# Fitting a Nanobody to a Bacterial Cold-Shock Protein

A tryptophan, the only one in this bacterial cold-shock protein, lies on a β-strand in a site that mixes aromatic rings with charged side chains. Here a nanobody (VHH) is mutated against that site. All structures and binding effects described come from computational prediction rather than measurement.

Target sequence: MVVGKVKWFNESKGYGFIQQEENERDIFVHYSDIEGDGFRTLNEGDSVEFEPIEGPKGLQAKNVRKV

Starting nanobody: QVQLVESGGGLVQAGGSLRLSCAASRRISNSGATAWFRQAPGKEREFVAKIVSSSGSTTYGDSVKGRFTISRDKGKNTVYLQMDSLKPEDTAVYYCAAMEKDTTWVGAEFFDYWGQGTQVTVSS

Predicted structure:
């Protein structure tokens, strides 16, 4: 598990991006990979823990939770 | 809502140059970006270039790197694509697109606003 900050999250589309370093590539997050019950969403600036997984288009975040 | 209008397309001989303009109806958010995409007949829409609103940082598709330059007018809501050393393979409809929140990923699905396109035809 690593830590990052939510760059933005679009609730309508169900996805967003997490950033660990300002000059690094963004890490994709889908709402289905946000842990918890109910409405799964993130806010810009939230600190999150996640597992980075290499996907076909780049790094994706799994098991995302606010910290 | 943002409306995007492309202009500057046309017919040009191979080796020639063309400059496209994208006028936005209002300023794109400082956290956003403006980009050019193109679509040739029978092909999928291809990323060409992007410029980030806040930093002016640019990203180019591999097929145009070194030949095309994206720029902006800081005093206006206009983004340009300078296309040099044009090849027949550059023939396509060129689309301007904008996003309110930028990402380092370059897929068309991340863009919120699209223009109607301008035709560029490069003859041999």
């Amino acid at each position: 598990m690593v830590v990052g900050k939510v760059k933005w999250f679009n609730e309508s589309k169900g996805y967003g991006f997490i950033q660990q370093e300002e000059n690094e590539r963004d890490i994709f997050v889908h709402y289905s990979d946000i842990e918890g019950d109910g409405f799964r969403t993130l806010n810009e600036g939230d600190s999150v823990e996640f597992e980075p997984i290499e996907g076909p288009k780049g790094l994706q975040a799994k098991n995302v939770r606010k910290v | 809502q943002v409306q995007l209008v492309e202009s500057g397309g046309g017919l040009v001989q191979a080796g020639g140059s063309l400059r496209l303009s994208c006028a936005a109806s209002r300023r794109i958010s400082n956290s956003g970006a403006t980009a050019w995409f193109r679509q040739a007949p029978g092909k999928e829409r291809e990323f060409v270039a992007k410029i980030v609103s806040s930093s002016g940082s640019t990203t180019y598709g591999d097929s145009v790197k070194g030949r095309f330059t994206i720029s902006r007018d800081k005093g206006k809501n206009t983004v340009y694509l300078q296309m040099d050393s044009l090849k027949p393979e550059d023939t396509a409809v060129y689309y301007c697109a904008a996003m309110e929140k930028d990402t380092t990923w370059v897929g068309a699905e991340f863009f919120d606003y699209w223009g109607q396109g301008t035709q560029v035809t490069v003859s041999s």

Residues are numbered sequentially along each chain, not by an antibody scheme. The target presents Trp8, Tyr15, Phe17 and Phe28 on strands, and Lys13, Asp26, Glu44 and Lys57 on loops. The starting nanobody meets it through the CDR3 loop, between positions 101 and 112. Every mutation is in the binder, and each trial is compared with the reference, the best design so far.

## Trial 1: T103N, T104A, W105Y

Problem: What happens when three consecutive CDR3 residues change together?

Solution: T103N, T104A and W105Y give a far poorer predicted binder, with no reliable pose. In the reference, all three original residues hydrogen-bond to the target's Asp26, through its side chain or backbone. Disturbing that cluster may be costly, but no single mutation can be blamed.

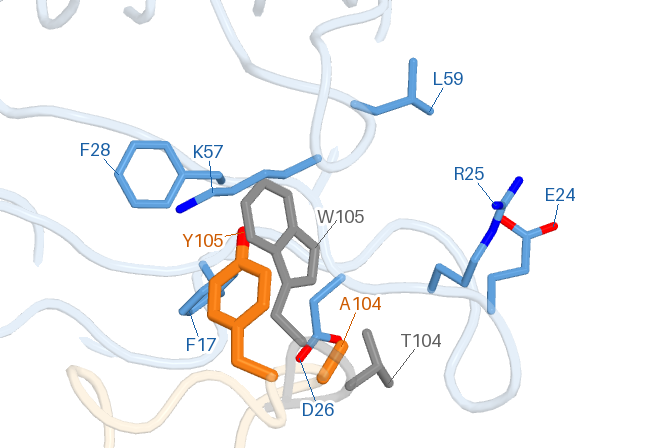
W105Y and T104A overlaid on the reference pose, with old side chains gray, new ones orange, and target residues, including Phe17 and Asp26, blue. Throughout, dashed lines are the polar contacts of just the one model drawn; some don't hold up in repeat predictions, and the text doesn't count them.

## Trial 2: N30S, D102Y, A108E

Problem: How does a serine in CDR1 fare alongside a tyrosine and a glutamate in CDR3?

Solution: The calculation disfavors N30S, D102Y and A108E together. The binder's Asp102 makes backbone hydrogen bonds to the target's Lys7 and Trp8; tyrosine keeps the Trp8 bond but only rests against Lys7. Binder positions 30 and 108 make no lasting contact before or after, so the lost bond is a plausible but unproven cause.

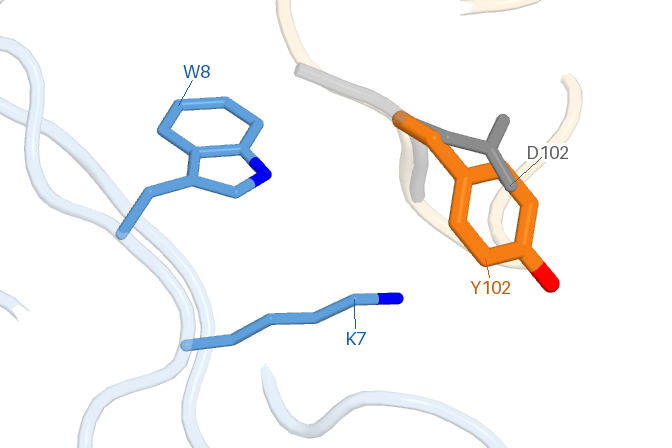
D102Y beside the target's Lys7 and Trp8.

## Trial 3: W105Y

Problem: What does tyrosine at position 105 do alone?

Solution: W105Y is a poorer predicted binder. Tyrosine still touches the target's Phe17 and Asp26, keeps the hydrogen bond to the Asp26 backbone and adds one to that of Leu59. It loses the tryptophan's packing against Phe28, Lys57 and Gly58, which suggests that broad packing here outweighs an extra polar bond.

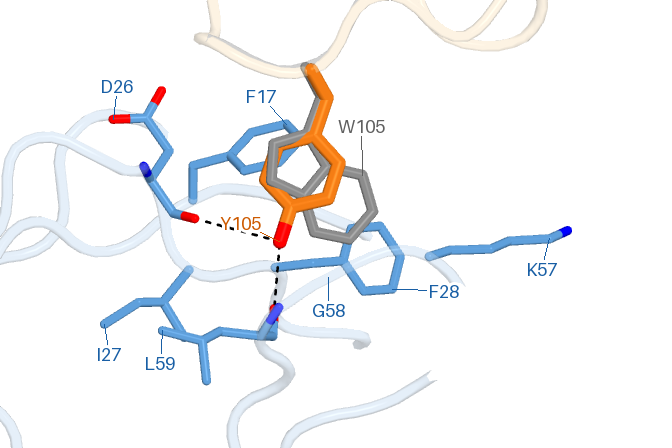
W105Y among the target's Phe17, Asp26, Phe28, Lys57 and Leu59.

## Trial 4: T103R, T104L, D112E

Problem: How do longer side chains at three CDR3 positions compare?

Solution: T103R, T104L and D112E are strongly disfavored by the calculation, which cannot place the variant confidently. They remove both threonine hydroxyls near the target's Asp26 and lengthen the acid that pairs with its Lys13. Their separate costs are unknown.

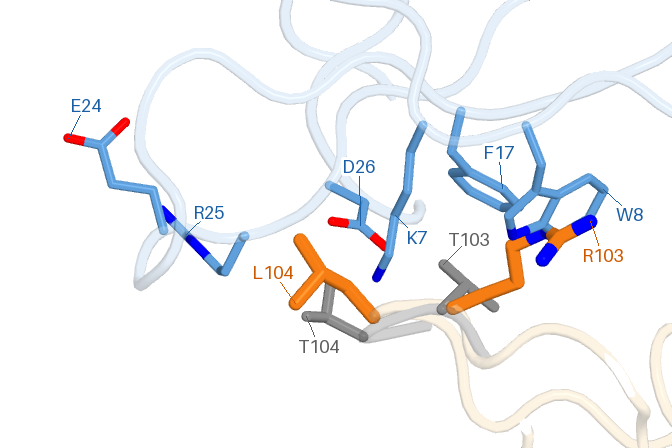
T104L and T103R overlaid on the reference pose, near the target's Trp8, Arg25 and Asp26.

## Trial 5: T103I

Problem: Isoleucine shares threonine's β-branch, so how does it serve at position 103?

Solution: T103I alone makes a far poorer predicted binder, without a dependable pose. The binder's Thr103 nestles against the target's Trp8 and Phe17 while hydrogen-bonding to Asp26. Isoleucine is larger and lacks the hydroxyl, and either difference could matter.

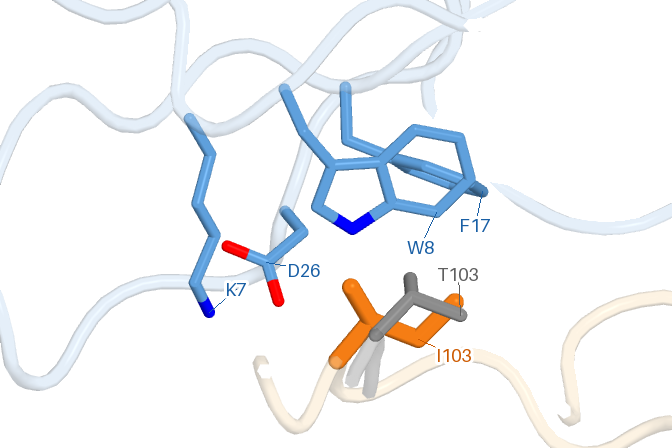
T103I with the target's Trp8, Phe17 and Asp26.

## Trial 6: K101D, T103H, E109N

Problem: What follows from reversing one charge, removing another and adding a histidine?

Solution: The calculation heavily disfavors K101D, T103H and E109N, leaving the pose uncertain. In the reference, binder Lys101 forms a salt bridge with target Glu44, and binder Glu109 with target Lys57. Neither replacement has the charge for its bridge, though losing Thr103 might suffice to explain the result.

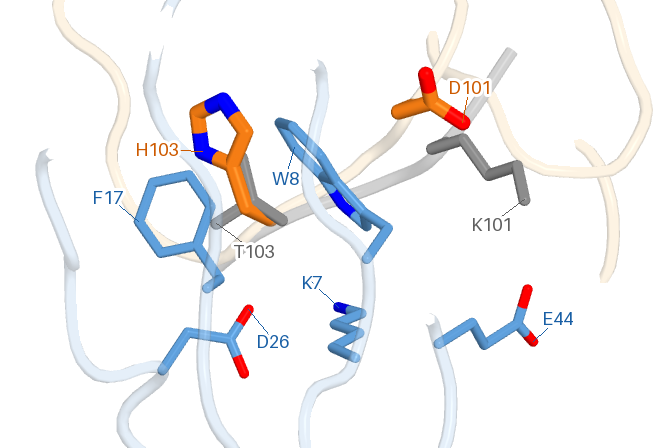
T103H and K101D near the target's Trp8, Asp26 and Glu44.

## Trial 7: T103R

Problem: How does a positive charge suit position 103?

Solution: T103R yields a much poorer predicted binder, with no trustworthy placement. Arginine could in principle pair with the target's Asp26, but it is probably too long for the spot where threonine sits against Trp8 and Phe17.

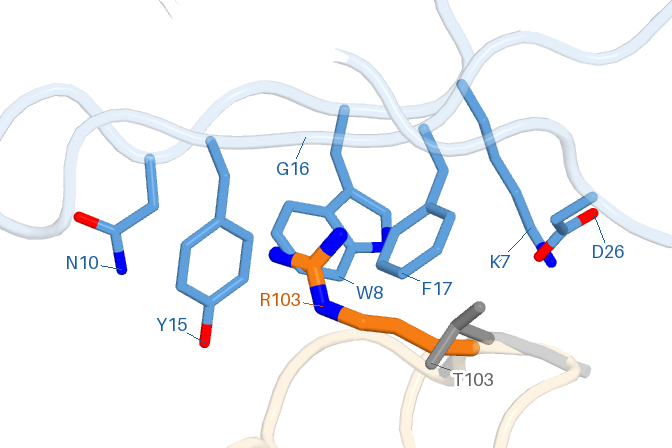
T103R overlaid on the reference pose, among the target's Trp8, Tyr15, Phe17 and Asp26.

## Trial 8: D102S, T103V, T104V

Problem: What if an aspartate becomes serine and two threonines become similarly shaped valines?

Solution: D102S, T103V and T104V are sharply disfavored by the calculation, and no clear pose emerges. Valine has a methyl where threonine has its hydroxyl, so neither new side chain can hydrogen-bond to the target's Asp26. Shape alone seems insufficient, although D102S clouds that inference.

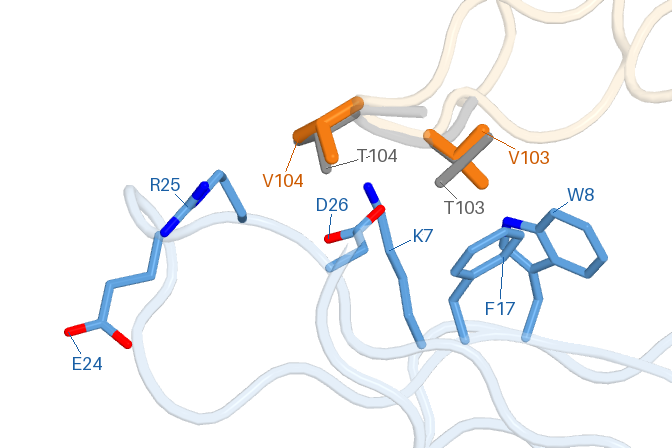
T103V and T104V overlaid on the reference pose, beside the target's Phe17, Arg25 and Asp26.

## Trial 9: W105M, F110Y, D112M

Problem: How do two methionines and a tyrosine fare further along CDR3?

Solution: A far poorer predicted binder results from W105M, F110Y and D112M, and its position on the target is unresolved. The mutations remove a broadly packed ring, add a hydroxyl to the ring facing the target's Tyr15 and Phe17, and erase the charge paired with its Lys13. Any of these could contribute.

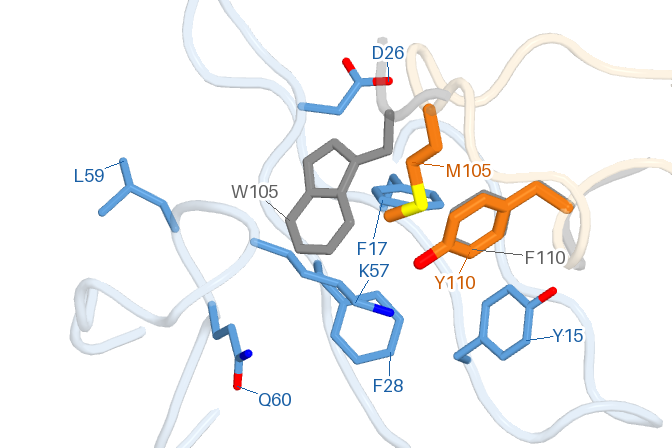
W105M and F110Y overlaid on the reference pose, with the target's Tyr15, Phe17 and Phe28.

## Trial 10: T103D

Problem: What does a small acidic residue do at position 103?

Solution: The calculation strongly disfavors T103D and finds no convincing pose. Aspartate cannot ordinarily donate threonine's hydrogen bond, and it would likely repel the target's Asp26. Being small and polar is apparently not enough.

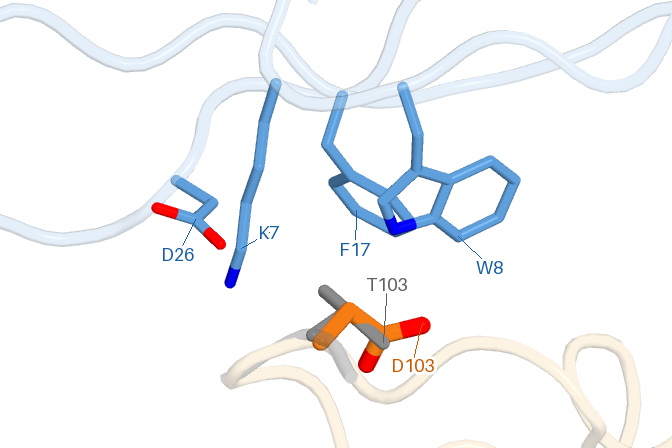
T103D near the target's Trp8, Phe17 and Asp26.

## Trial 11: K101I, T103V, T104Y

Problem: How does a more hydrophobic stretch of CDR3 perform?

Solution: With K101I, T103V and T104Y, the design is a much poorer predicted binder and cannot be placed reliably. It gives up the charge that meets the target's Glu44 and both threonines that bond to Asp26. Added nonpolar surface does not appear to compensate.

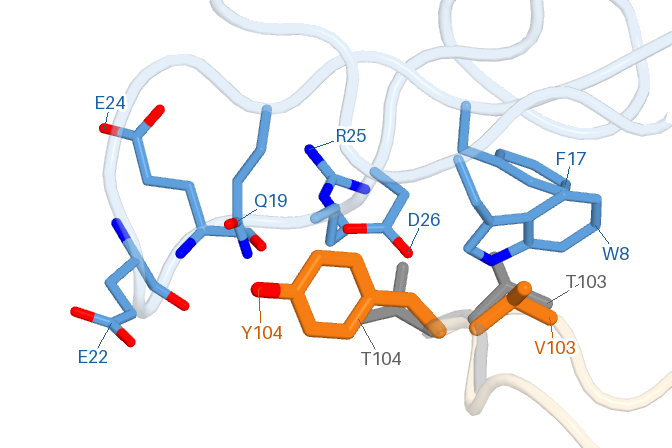
T104Y and T103V overlaid on the reference pose, near the target's Phe17, Arg25 and Asp26.

## Trial 12: K101M, D102S, F110W

Problem: What comes of neutralizing two neighbors and enlarging a ring?

Solution: K101M, D102S and F110W are heavily disfavored by the calculation. Methionine cannot form lysine's salt bridge with the target's Glu44, and tryptophan may crowd its Tyr15 and Phe17. Serine could in principle keep the backbone bonds of position 102, but without a credible pose the cause stays open.

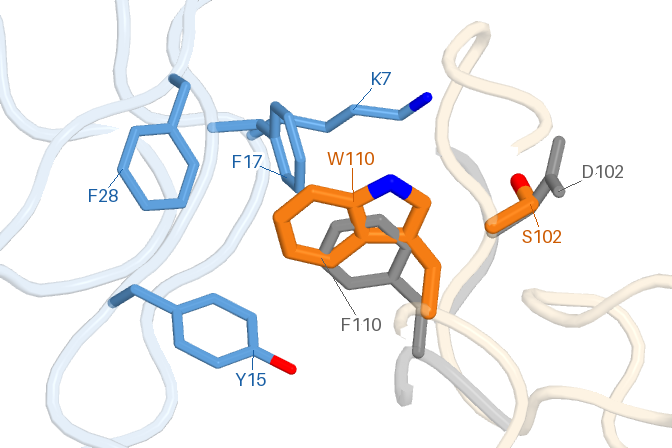
F110W and D102S with the target's Lys7, Tyr15, Phe17 and Phe28.

## Trial 13: S31R, W105F, A108E

Problem: What comes of adding two charges and shrinking a ring?

Solution: S31R, W105F and A108E give a better predicted binder, and all three carry forward in the new reference. In CDR1, where Ser31 has no stable contact, Arg31 forms a salt bridge with the target's Glu44. The binder's Phe105 loses the hydrogen bond to the Asp26 backbone but, unlike tyrosine, retains all of tryptophan's packing partners. Position 108 still makes no consistent contact. The new bridge may drive the gain, but no trial isolates it.

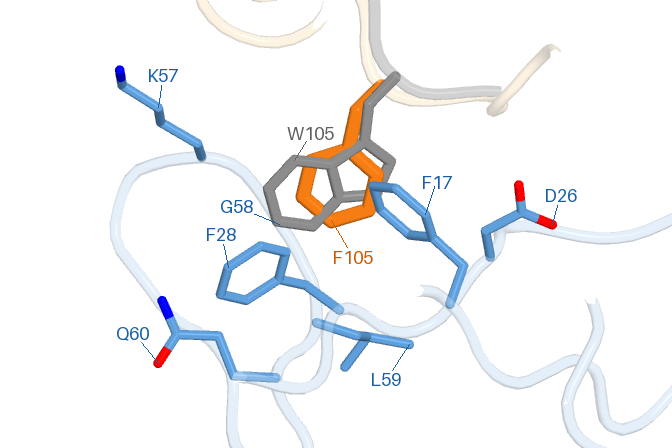
W105F among the target's Phe17, Asp26, Phe28, Lys57 and Gly58.

## Trial 14: T104V, F105Y, E109R

Problem: What if one hydroxyl goes, another arrives and a charge flips?

Solution: The calculation strongly disfavors T104V, F105Y and E109R, with no settled pose. Valine lacks the hydroxyl that bonds to the target's Asp26 backbone, and tyrosine makes a well-packed ring more polar. Arginine may also repel the target's Lys57, with which binder Glu109 packs and pairs.

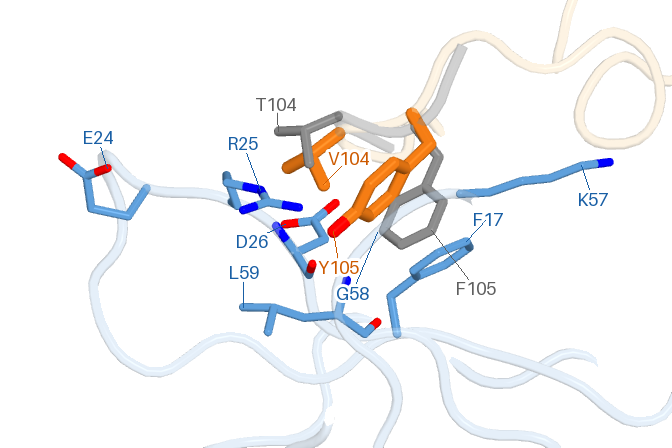
F105Y and T104V overlaid on the reference pose, beside the target's Phe17, Asp26 and Lys57.

## Trial 15: F105Y, E109G, D112S

Problem: How does that tyrosine fare when two acids become small neutral residues?

Solution: F105Y, E109G and D112S produce a far poorer predicted binder of uncertain pose. Glycine and serine cannot sustain the salt bridges to the target's Lys57 and Lys13. Those losses plausibly add to any cost of tyrosine at position 105.

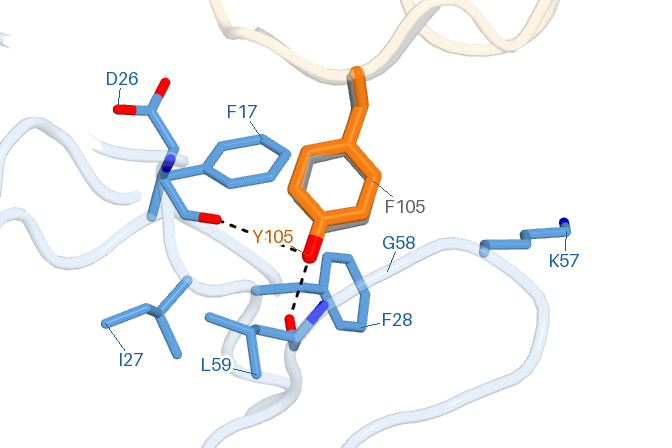
F105Y with the target's Phe17, Asp26, Phe28 and Lys57.

## Trial 16: G107N

Problem: What happens when a CDR3 glycine acquires a side chain?

Solution: G107N is favored by the calculation and joins the reference. Glycine has no persistent target contact, whereas asparagine lies against the target's Lys57. The binder's Phe105 also gains contact with target Ile27, suggesting that the loop settles more closely into the site.

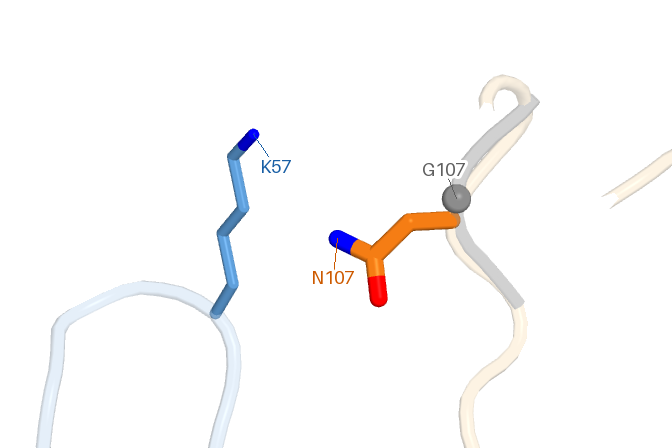
G107N beside the target's Lys57.

## Trial 17: F110H

Problem: How does a smaller, more polar ring serve at position 110?

Solution: F110H is a far poorer predicted binder, with no reliable placement. In the reference, the binder's Phe110 lies against the target's Tyr15, Phe17 and Phe28. Histidine offers less nonpolar surface and is costlier to remove from water, so it probably suits this aromatic patch poorly.

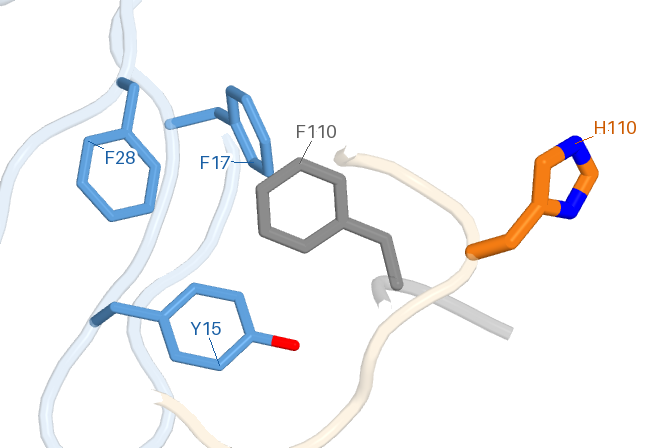
F110H with the target's Tyr15, Phe17 and Phe28.

## The design with S31R, W105F, G107N and A108E

The best design is the reference from trial 16. It is a far better predicted binder than the starting nanobody, and its interface is modelled with moderate confidence.

Final sequence: QVQLVESGGGLVQAGGSLRLSCAASRRISNRGATAWFRQAPGKEREFVAKIVSSSGSTTYGDSVKGRFTISRDKGKNTVYLQMDSLKPEDTAVYYCAAMEKDTTFVNEEFFDYWGQGTQVTVSS

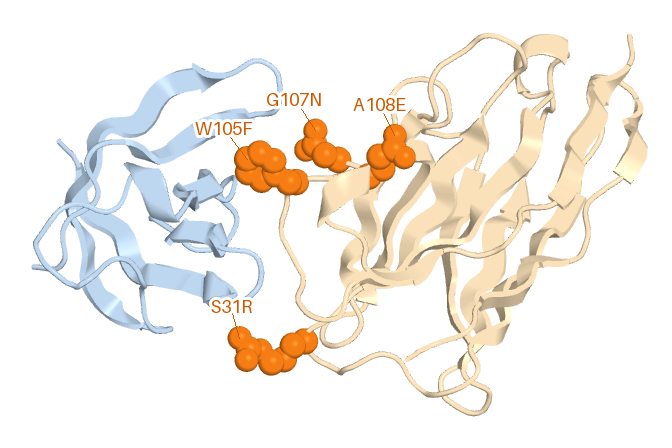
The whole final complex, with the target pale blue, the binder pale orange and side chains that differ from the start as orange spheres.

## What this target wants

The predictions favor a CDR3 that combines small hydrogen-bonding residues with nonpolar rings. Threonine at binder position 103 is the clearest preference: it touches the target's Phe17 and bonds to Asp26, and isoleucine, arginine and aspartate are each strongly disfavored. Binder Thr104 also bonds to Asp26, and the backbone of Asp102 to Lys7 and Trp8, though neither position is tested alone. Phenylalanines at 105 and 110 cover the aromatic patch, while Lys101 rests against the target's Trp8.

Around this core, the favored design pairs binder Arg31, Glu109 and Asp112 with target Glu44, Lys57 and Lys13, respectively, and sets Asn107 against Lys57. The predictions argue against replacing Thr103, against tyrosine at 105 or histidine at 110 and, on evidence from combined mutations only, against removing or reversing the complementary charges.